# Designing a minibinder against an N-acetyltransferase domain

Let's begin with an isoleucine. It sits in a strand near the start of our target, an N-acetyltransferase domain-containing protein from Gammaproteobacteria, and offers a partner both a backbone hydrogen bond and a nonpolar side chain.

Here is the target: MHIRAYRDSDLPLLCQIFLRAVRETASRDYTPGQIAAWAQVDETRWRQKLADSIGLVAVVNSQPVGFITAIGTHIDLLFVSPDRARQGIGGALIEALCVQYPAQILTVDASITAKPCFTAHGFKVVAEQRVAARGEWFINYRMEKRVALR

And here is our starting minibinder, 93 residues long: SIEDVFEDAEKLFAFLLSQGMRLRKVEGEEEDYYEREADLTLPETGERVHVEVYAKKVDDEHFNLVLEVRDSDGETYFYNVRVRRSDLNLVED

In silico complex, binder last:
């Protein structure tokens, strides 16, 4: 497994990783109505957003299996294929991203599902938040990490 | 490509050890953080690459490493590996 920069040609596969991760992994922590509201992607909007992001893609056997993105110092997306769940890929993506932000504070609004991975990698909860999306309410956690100096 | 030469972190780490890699402590950190950078030539291809190694202590016997490799075209690759302290050559300043 290695991690590389996001490429525009990755987008369709990353969208599928996102949809599967929400439907198959996050479904343990959320209601079916919440999953239906969350598991939607607009490829045009995602392509535009990712063009303005730092994006990293985890690759196993030449196949993308997970990704992380940040807009400025705010982590926007972290998803791993359900086929590769619990193999340390999420943590590897976090650590590779952190290396690119020496002496800075990274933030994230972590889902219930993602919170343990961020906690294990040095992020601390600073607030519990309640947000609405497409007629459903979600709890997420604002978390922060001060990245080491290089 | 780097991906073809180093398909996993263990191969890359073994190569770096063969090159006599020594890690220096990063000053001012609360935790044991070590780093090194080097320009190396890949023996398989002759390509010049830039390597950065970041090592963070996770317990008395282990470090987590992030290995960053930049190829001659400017593409960057990251590898993660957990290693034993005994596998590292750590230098205090």
């Amino acid at each position: 497994m290695h991690i590389r920069a996001y490429r525009d040609s990755d987008l369709p596969l990353l969208c599928q990783i996102f949809l599967r991760a929400v439907r198959e992994t996050a479904s343990r922590d959320y209601t079916p109505g919440q999953i239906a509201a969350w598991a939607q992607v607009d490829e045009t909007r995602w392509r535009q957003k990712l063009a303005d992001s730092i994006g990293l893609v985890a690759v196993v056997n030449s196949q993308p299996v997970g990704f992380i993105t940040a807009i400025g110092t705010h982590i926007d997306l972290l998803f791993v294929s359900p086929d590769r769940a619990r193999q340390g890929i999420g943590g590897a993506l976090i650590e590779a991203l952190c290396v690119q932000y020496p002496a800075q504070i990274l933030t994230v609004d972590a889902s219930i599902t993602a919170k343990p991975c961020f906690t294990a990698h040095g992020f601390k909860v600073v607030a519990e938040q309640r947000v609405a999306a497409r007629g459903e309410w979600f709890i997420n956690y604002r978390m922060e990490k001060r990245v080491a100096l290089r | 490509s780097i991906e073809d030469v180093f398909e996993d972190a263990e191969k890359l780490f073994a190569f770096l050890l063969s090159q006599g890699m020594r890690l220096r402590k990063v000053e001012g950190e609360e935790e044991d953080y070590y780093e090194r950078e080097a320009d190396l030539t890949l023996p398989e291809t002759g390509e010049r690459v830039h390597v950065e190694v970041y090592a963070k202590k996770v317990d008395d016997e282990h470090f987590n490493l992030v290995l960053e490799v930049r190829d001659s075209d400017g593409e960057t690759y990251f590898y993660n590996v957990r290693v034993r302290r005994s596998d590292l050559n750590l230098v205090e300043d």

Every structure here is predicted, and every outcome comes from comparing computed interfaces, with nothing measured.

That isoleucine is the target's I3, and the binder's fifth strand pairs with it through F78. The binder also covers a target helix, from A92 to Q100, and reaches the target's tail around A148. Each trial makes a few swaps in the working design, meaning the best one so far. Swapped residues always belong to the binder, and the partners they touch to the target.

## The paired strand and its surroundings

Trial 1 is E29R/Y33L/Y77P. E29, in a loop, and Y33, in the second strand, both rest against target A148, while Y77, in the fifth strand, lies against R4. The variant ranks far worse and cannot be placed reliably on the target. Proline lacks a backbone amide hydrogen and may distort the pairing strand, though either other swap could contribute.

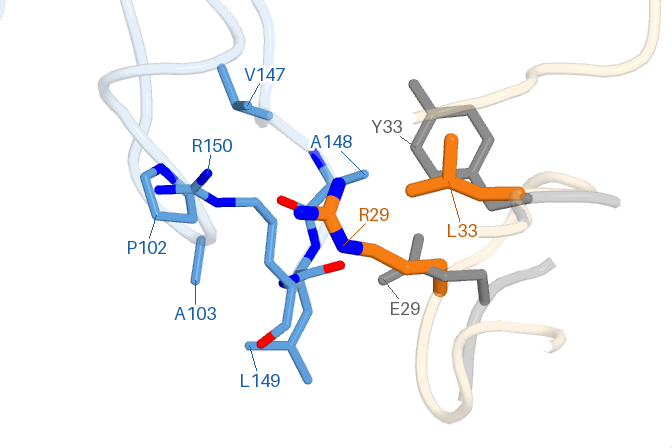
E29R/Y33L overlaid on the earlier pose near target A103 and A148, with old side chains in gray, new ones in orange and target residues in blue. In every panel, a dashed line is a polar contact in that particular model; the text follows the consensus of the predictions, so the two can differ.

Trial 2 makes E3Q/V66L. The binder's E3 hydrogen-bonds to target H2, and V66, in the fourth strand, meets the helix at E95 and V99. This scores far below the working design, and the binding arrangement becomes uncertain. Perhaps the longer leucine crowds the helix, but we cannot separate the two swaps.

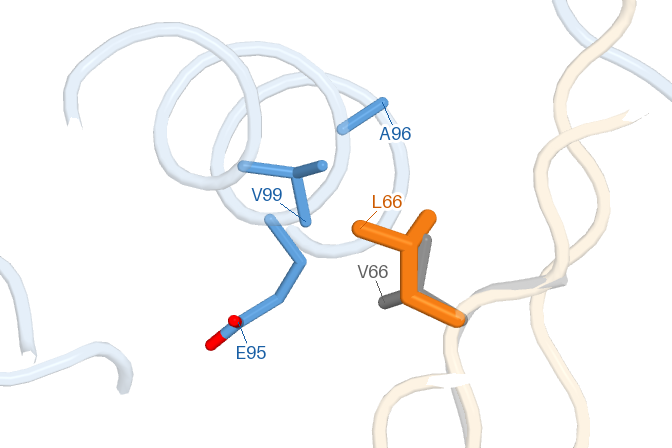
V66L overlaid on the earlier pose, beside target E95, A96 and V99.

In trial 3, Y77F/F78L/Y79W changes three neighbors in the fifth strand. Y77 touches target R4, Y79 touches H2, and F78 nestles among I3, A96, V99 and Q100. The result ranks far worse, with no dependable placement. Leucine may underfill the space at 78, or tryptophan may be too bulky at 79.

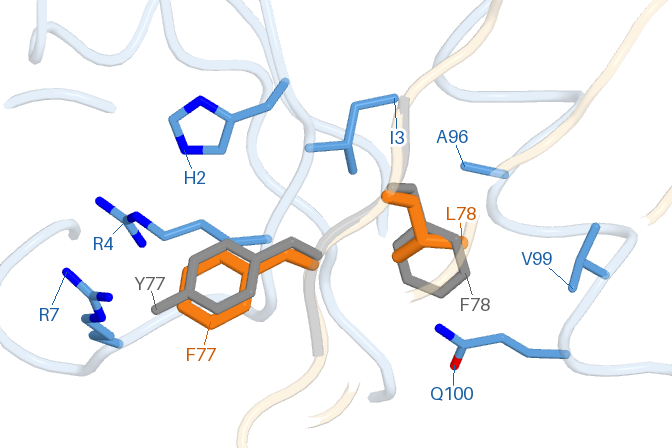
F78L and Y77F with target residues including I3, R4, A96 and V99.

Trial 4, E29D/Y79P, shortens the glutamate beside target A148 and replaces the tyrosine against H2. It scores far below the working design. There is no trustworthy complex to inspect, but a proline next to the backbone bond with I3 is again a reasonable suspect.

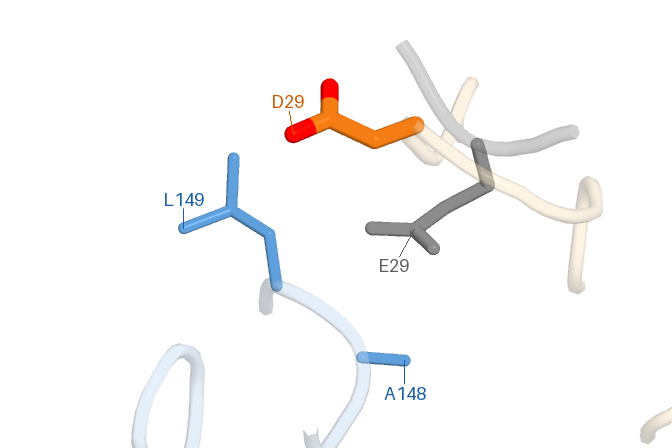
E29D overlaid on the earlier pose, near target A148 and L149.

Trial 5 brings L12A/F78W/N80V. L12, in the binder's first helix, has no lasting partner; F78 lies between target I3 and the helix, and N80 touches A92. This variant ranks far better and becomes the working design. W78 keeps the backbone bond and the contacts with I3, A96 and Q100, giving up V99 while reaching R4 and L56. V80 touches both A92 and E95. The larger ring plausibly fills the hollow more fully, and valine suits a strand, though the credit belongs to the set.

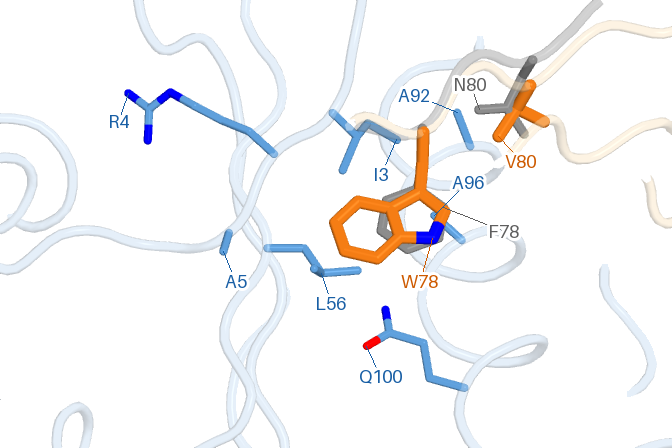
F78W/N80V among target I3, R4, L56, A92, A96 and Q100.

## The target helix and the strand beside it

Trial 6 is N64L/N89V. N64, in the fourth strand, only grazes target E95, and N89, in the sixth, has no regular contact. The pair scores above the working design, so both swaps carry forward. L64 now settles against E95, possibly covering the nonpolar stem of that glutamate, while V89 still has no partner.

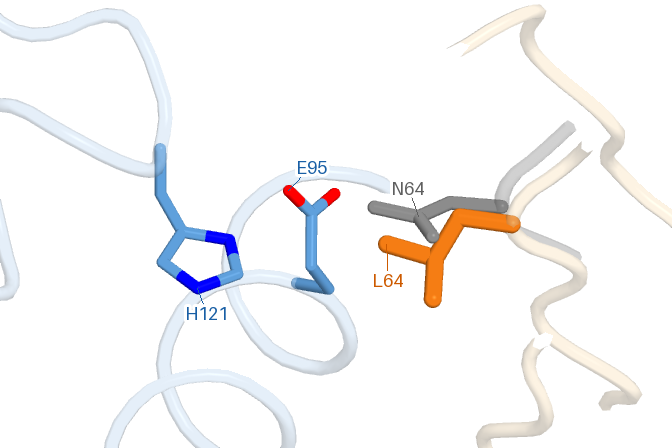
N64L beside target E95 and H121.

Trial 7 tries E27P/Y33M/W78Y. E27, in the first strand, brushes target L149, Y33 leans on A148, and W78 occupies the hollow by I3 and L56. The variant ranks worse. Y78 gains V99 and a hydrogen bond to Q100 but loses R4. M33 still touches A148, while P27 has no steady partner and binder V26 lets go of L149 and R150. Either the smaller ring or the disturbed contact with the tail could be responsible.

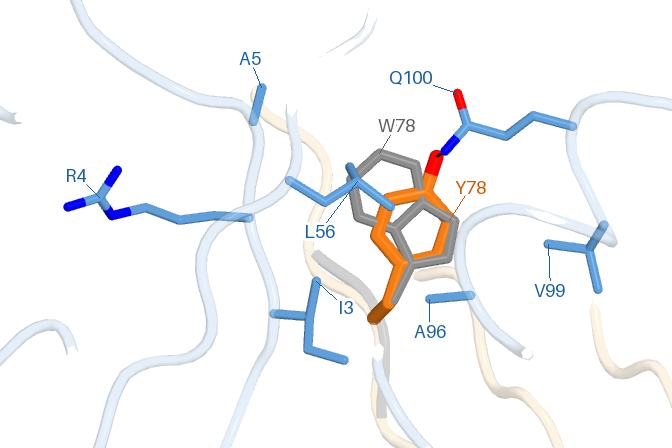
W78Y among target I3, R4, L56, V99 and Q100.

In trial 8 we have E31Q/K56R. E31, in a loop, has no consistent contact at this stage. K56, in the third strand, forms a salt bridge with target E95, close to the positive K145. The variant scores about level with the working design and is not kept. R56 preserves the bridge without that close approach to K145, which suggests either positive side chain can serve.

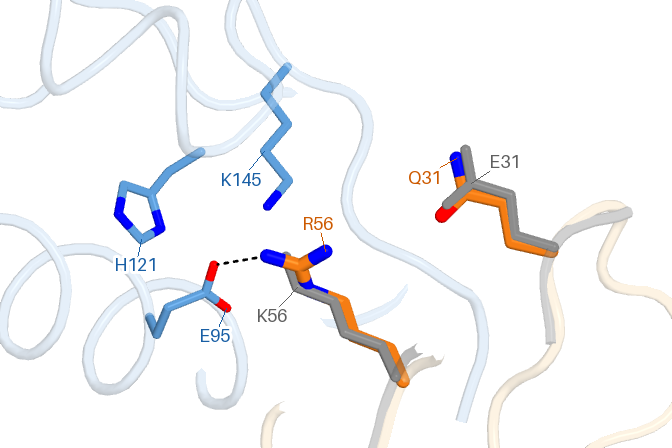
K56R and E31Q with target E95, H121 and K145.

Trial 9 is R22E/R36Y/Y77F. Neither arginine, one in a loop and one in the second strand, steadily touches the target; Y77 lies against H2 and R4. This ranks better, and all three swaps join the working design. F77 keeps both partners, so the hydroxyl appears dispensable. Elsewhere, binder E7 gains a backbone bond with target M1, and binder E29 picks up A103 and R146 as it and V26 leave L149. These shifts may help, but the contacts don't reveal which swap matters.

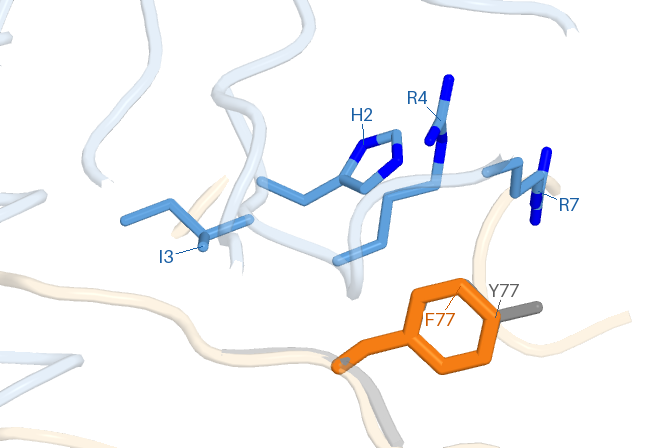
Y77F beside target H2, I3, R4 and R7.

## The sheet facing the helix and tail

Trial 10 makes Y33R/V66D. By now Y33 touches target A148 and L149 and hydrogen-bonds to the backbone of R150, while V66 still meets E95 and V99. The variant scores far below the working design. R33 retains only A148, and D66, though still against V99, puts a negative charge next to E95. Binder E29 also loses contacts, including a backbone bond to A148. Repulsion and lost packing probably outweigh the new links from binder E52 and Y54 to R150.

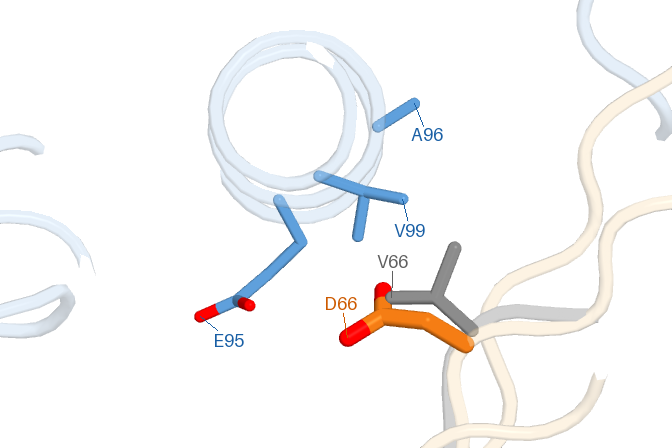
V66D facing target E95, A96 and V99.

Trial 11 combines K56M/E68D/Y79D. K56 bridges to target E95, E68 in the fourth strand skims V99, and Y79 rests on H2. It ranks far worse, and the prediction settles on no convincing complex. Removing a salt bridge and an aromatic contact together is a likely cause.

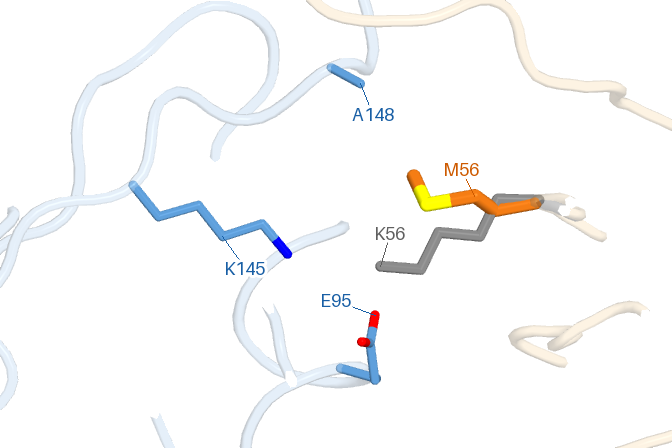
K56M overlaid on the earlier pose, near target E95, K145 and A148.

Trial 12 is E27D/V66R. E27 makes only a glancing contact with target R150, and V66 sits against E95 and V99. This scores far below the working design, leaving the binder's position uncertain. Although arginine complements the charge of E95, it may simply not fit. Leucine, aspartate and arginine at 66 each accompany a large drop, always alongside another swap, suggesting a snug, nonpolar space.

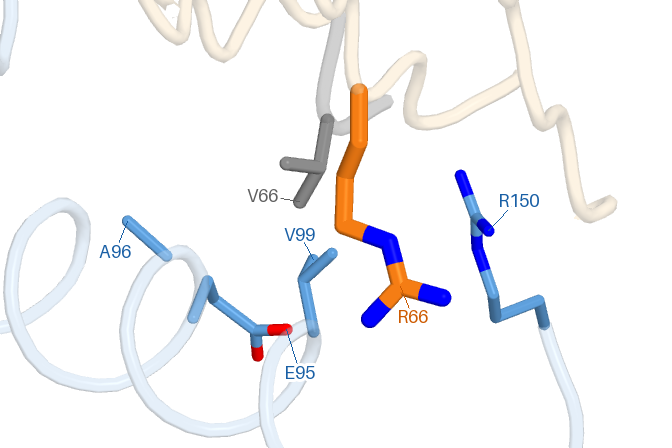
V66R with target E95, A96, V99 and R150.

Trial 13 introduces A9P/Y33W/Y54D. A9, in the first helix, just reaches target M1; Y33 lies along the tail from A148 to R150; and Y54, in the third strand, spans V99 and L149. The result ranks far worse. P9 loses M1, W33 keeps only A148, and D54 trades L149 for a salt bridge with R150. Binder E52 also bridges to R150, and the bonds around target M1 and H2 rearrange. The new charge pairs apparently cannot make up for the lost tyrosine contacts, or for a proline in a helix.

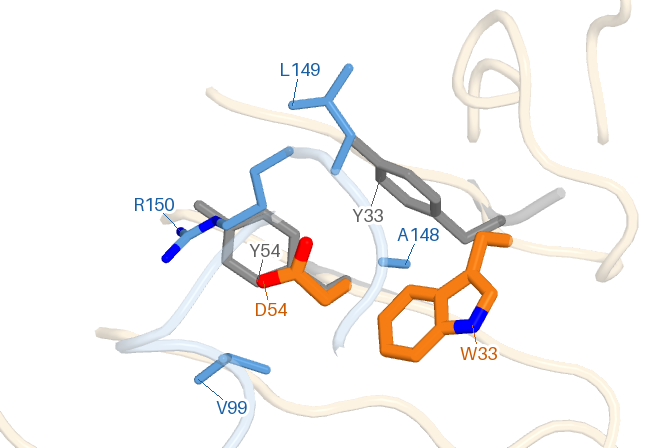
Y33W/Y54D near target V99, A148, L149 and R150.

## The two ends of the target chain

Trial 14, E3N/A9G, changes the glutamate bonded to target H2 and the alanine that brushes M1. The ranking is essentially unchanged, and the working design stays. G9 still brushes M1, binder E7 loses its backbone bond there, and N3 has no regular partner. Binder D4 takes over the hydrogen bond to H2, which may explain the tolerance.

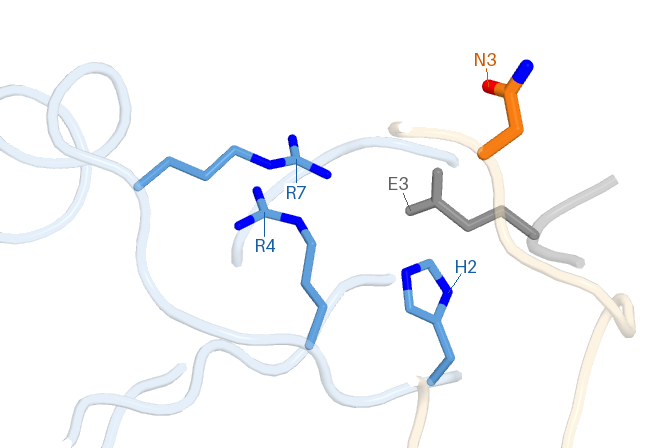
E3N near target H2, R4 and R7.

Trial 15 is Y33H/E68K/E75K. Y33 holds the target's tail, E68 lightly touches V99, and E75, in the fifth strand, forms a salt bridge with R7. The variant scores below the working design. H33 reaches only A148, neither lysine finds a steady partner, and binder E29 loses A103, R146 and its backbone bond to A148. The missing bridge and the reduced contact with the tail are both plausible costs.

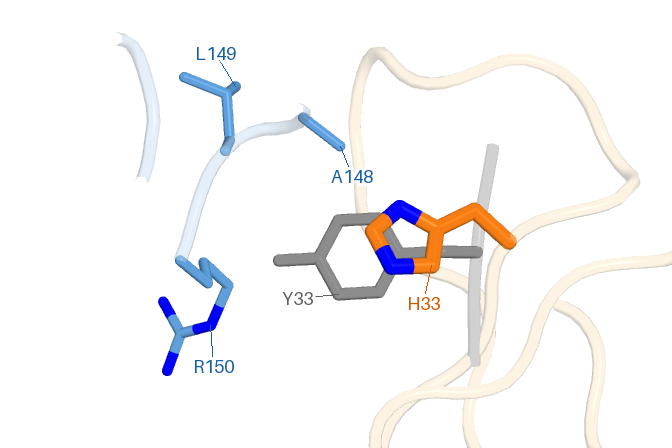
Y33H beside target A148, L149 and R150.

## The hollow beside the isoleucine

Trial 16 makes E29A/W78F. E29 touches target A103, R146 and A148, with a backbone bond to A148, and W78 contacts I3, R4, L56, A96 and Q100. This ranks worse. A29 merely grazes L149, while F78 keeps the bond to I3 but exchanges R4 for V99, as tyrosine does. That fits a preference for tryptophan, though the lost loop contacts could also account for the drop.

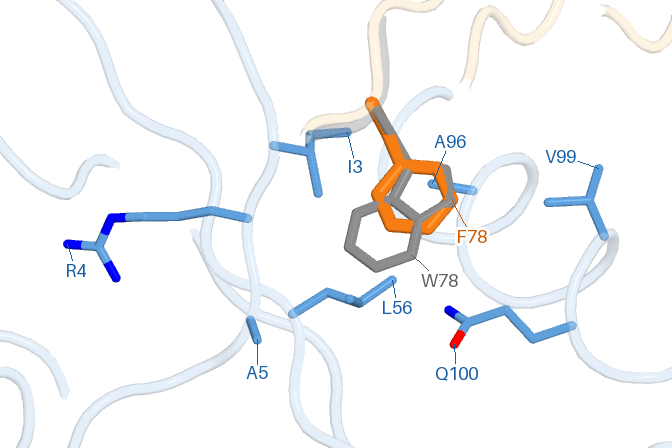
W78F among target I3, R4, L56, A96, V99 and Q100.

Trial 17, F77Y/W78F/V80N, restores the starting fifth strand. Beforehand, F77 lies against target H2 and R4, W78 fills the hollow, and V80 touches A92. The variant scores far below the working design. Y77 and N80 keep those same partners, F78 again exchanges R4 for V99, and binder E7 loses its bond to M1. Such modest contact changes don't fully explain the size of the drop, but these three positions evidently matter as a group.

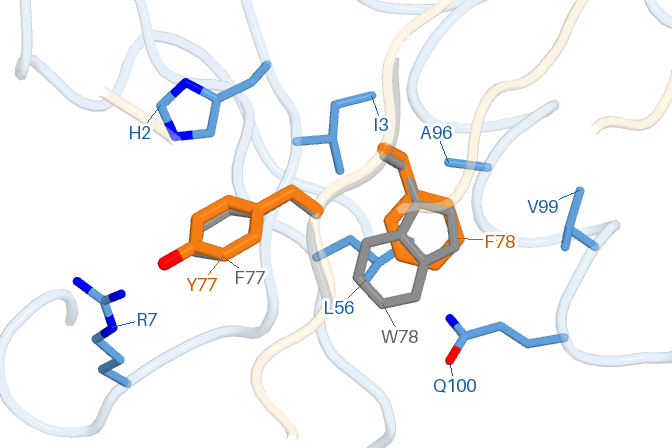
W78F and F77Y with target residues including H2, I3, L56 and V99.

## What the target wants

The best design overall comes from trial 9. It carries L12A/R22E/R36Y/N64L/Y77F/F78W/N80V/N89V, ranks far better than the start, and has a confidently predicted interface.

Here is its sequence: SIEDVFEDAEKAFAFLLSQGMELRKVEGEEEDYYEYEADLTLPETGERVHVEVYAKKVDDEHFLLVLEVRDSDGETFWYVVRVRRSDLVLVED

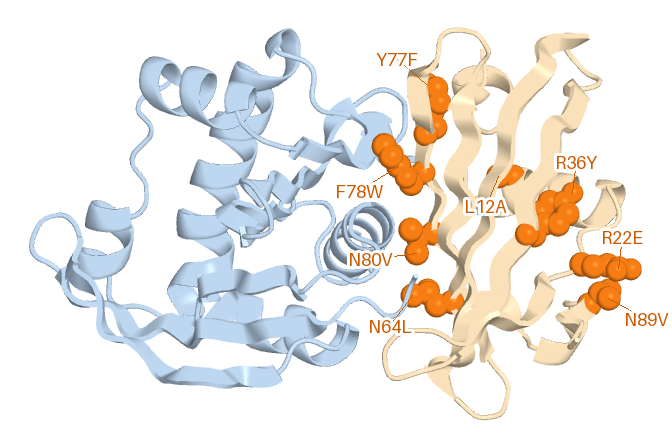
The whole final complex, with the target in pale blue, the binder in pale orange and side chains that differ from the start as orange spheres.

So what do the predictions favor? At the center, they favor a binder strand paired with target I3, carrying tryptophan at 78 to reach R4, L56, A96 and Q100. Around it they favor phenylalanine at 77 and tyrosine at 79 against target H2, and valine at 80 against A92. Facing the target helix, they favor a compact valine at 66, leucine at 64 and a positive side chain at 56 to pair with E95.

Along the target's tail, the favored residues are tyrosines at binder positions 33 and 54 and glutamate at 29. Binder E30 and E75 add salt bridges to target R146 and R7, while binder position 3 seems more forgiving.

The predictions argue against proline in the pairing strand, a smaller side chain at 78, bulk or charge at 66, and aspartate in place of the tyrosines at 54 or 79. Because every trial combines swaps, each of these preferences is an inference, and whether any of the designs really binds remains unknown.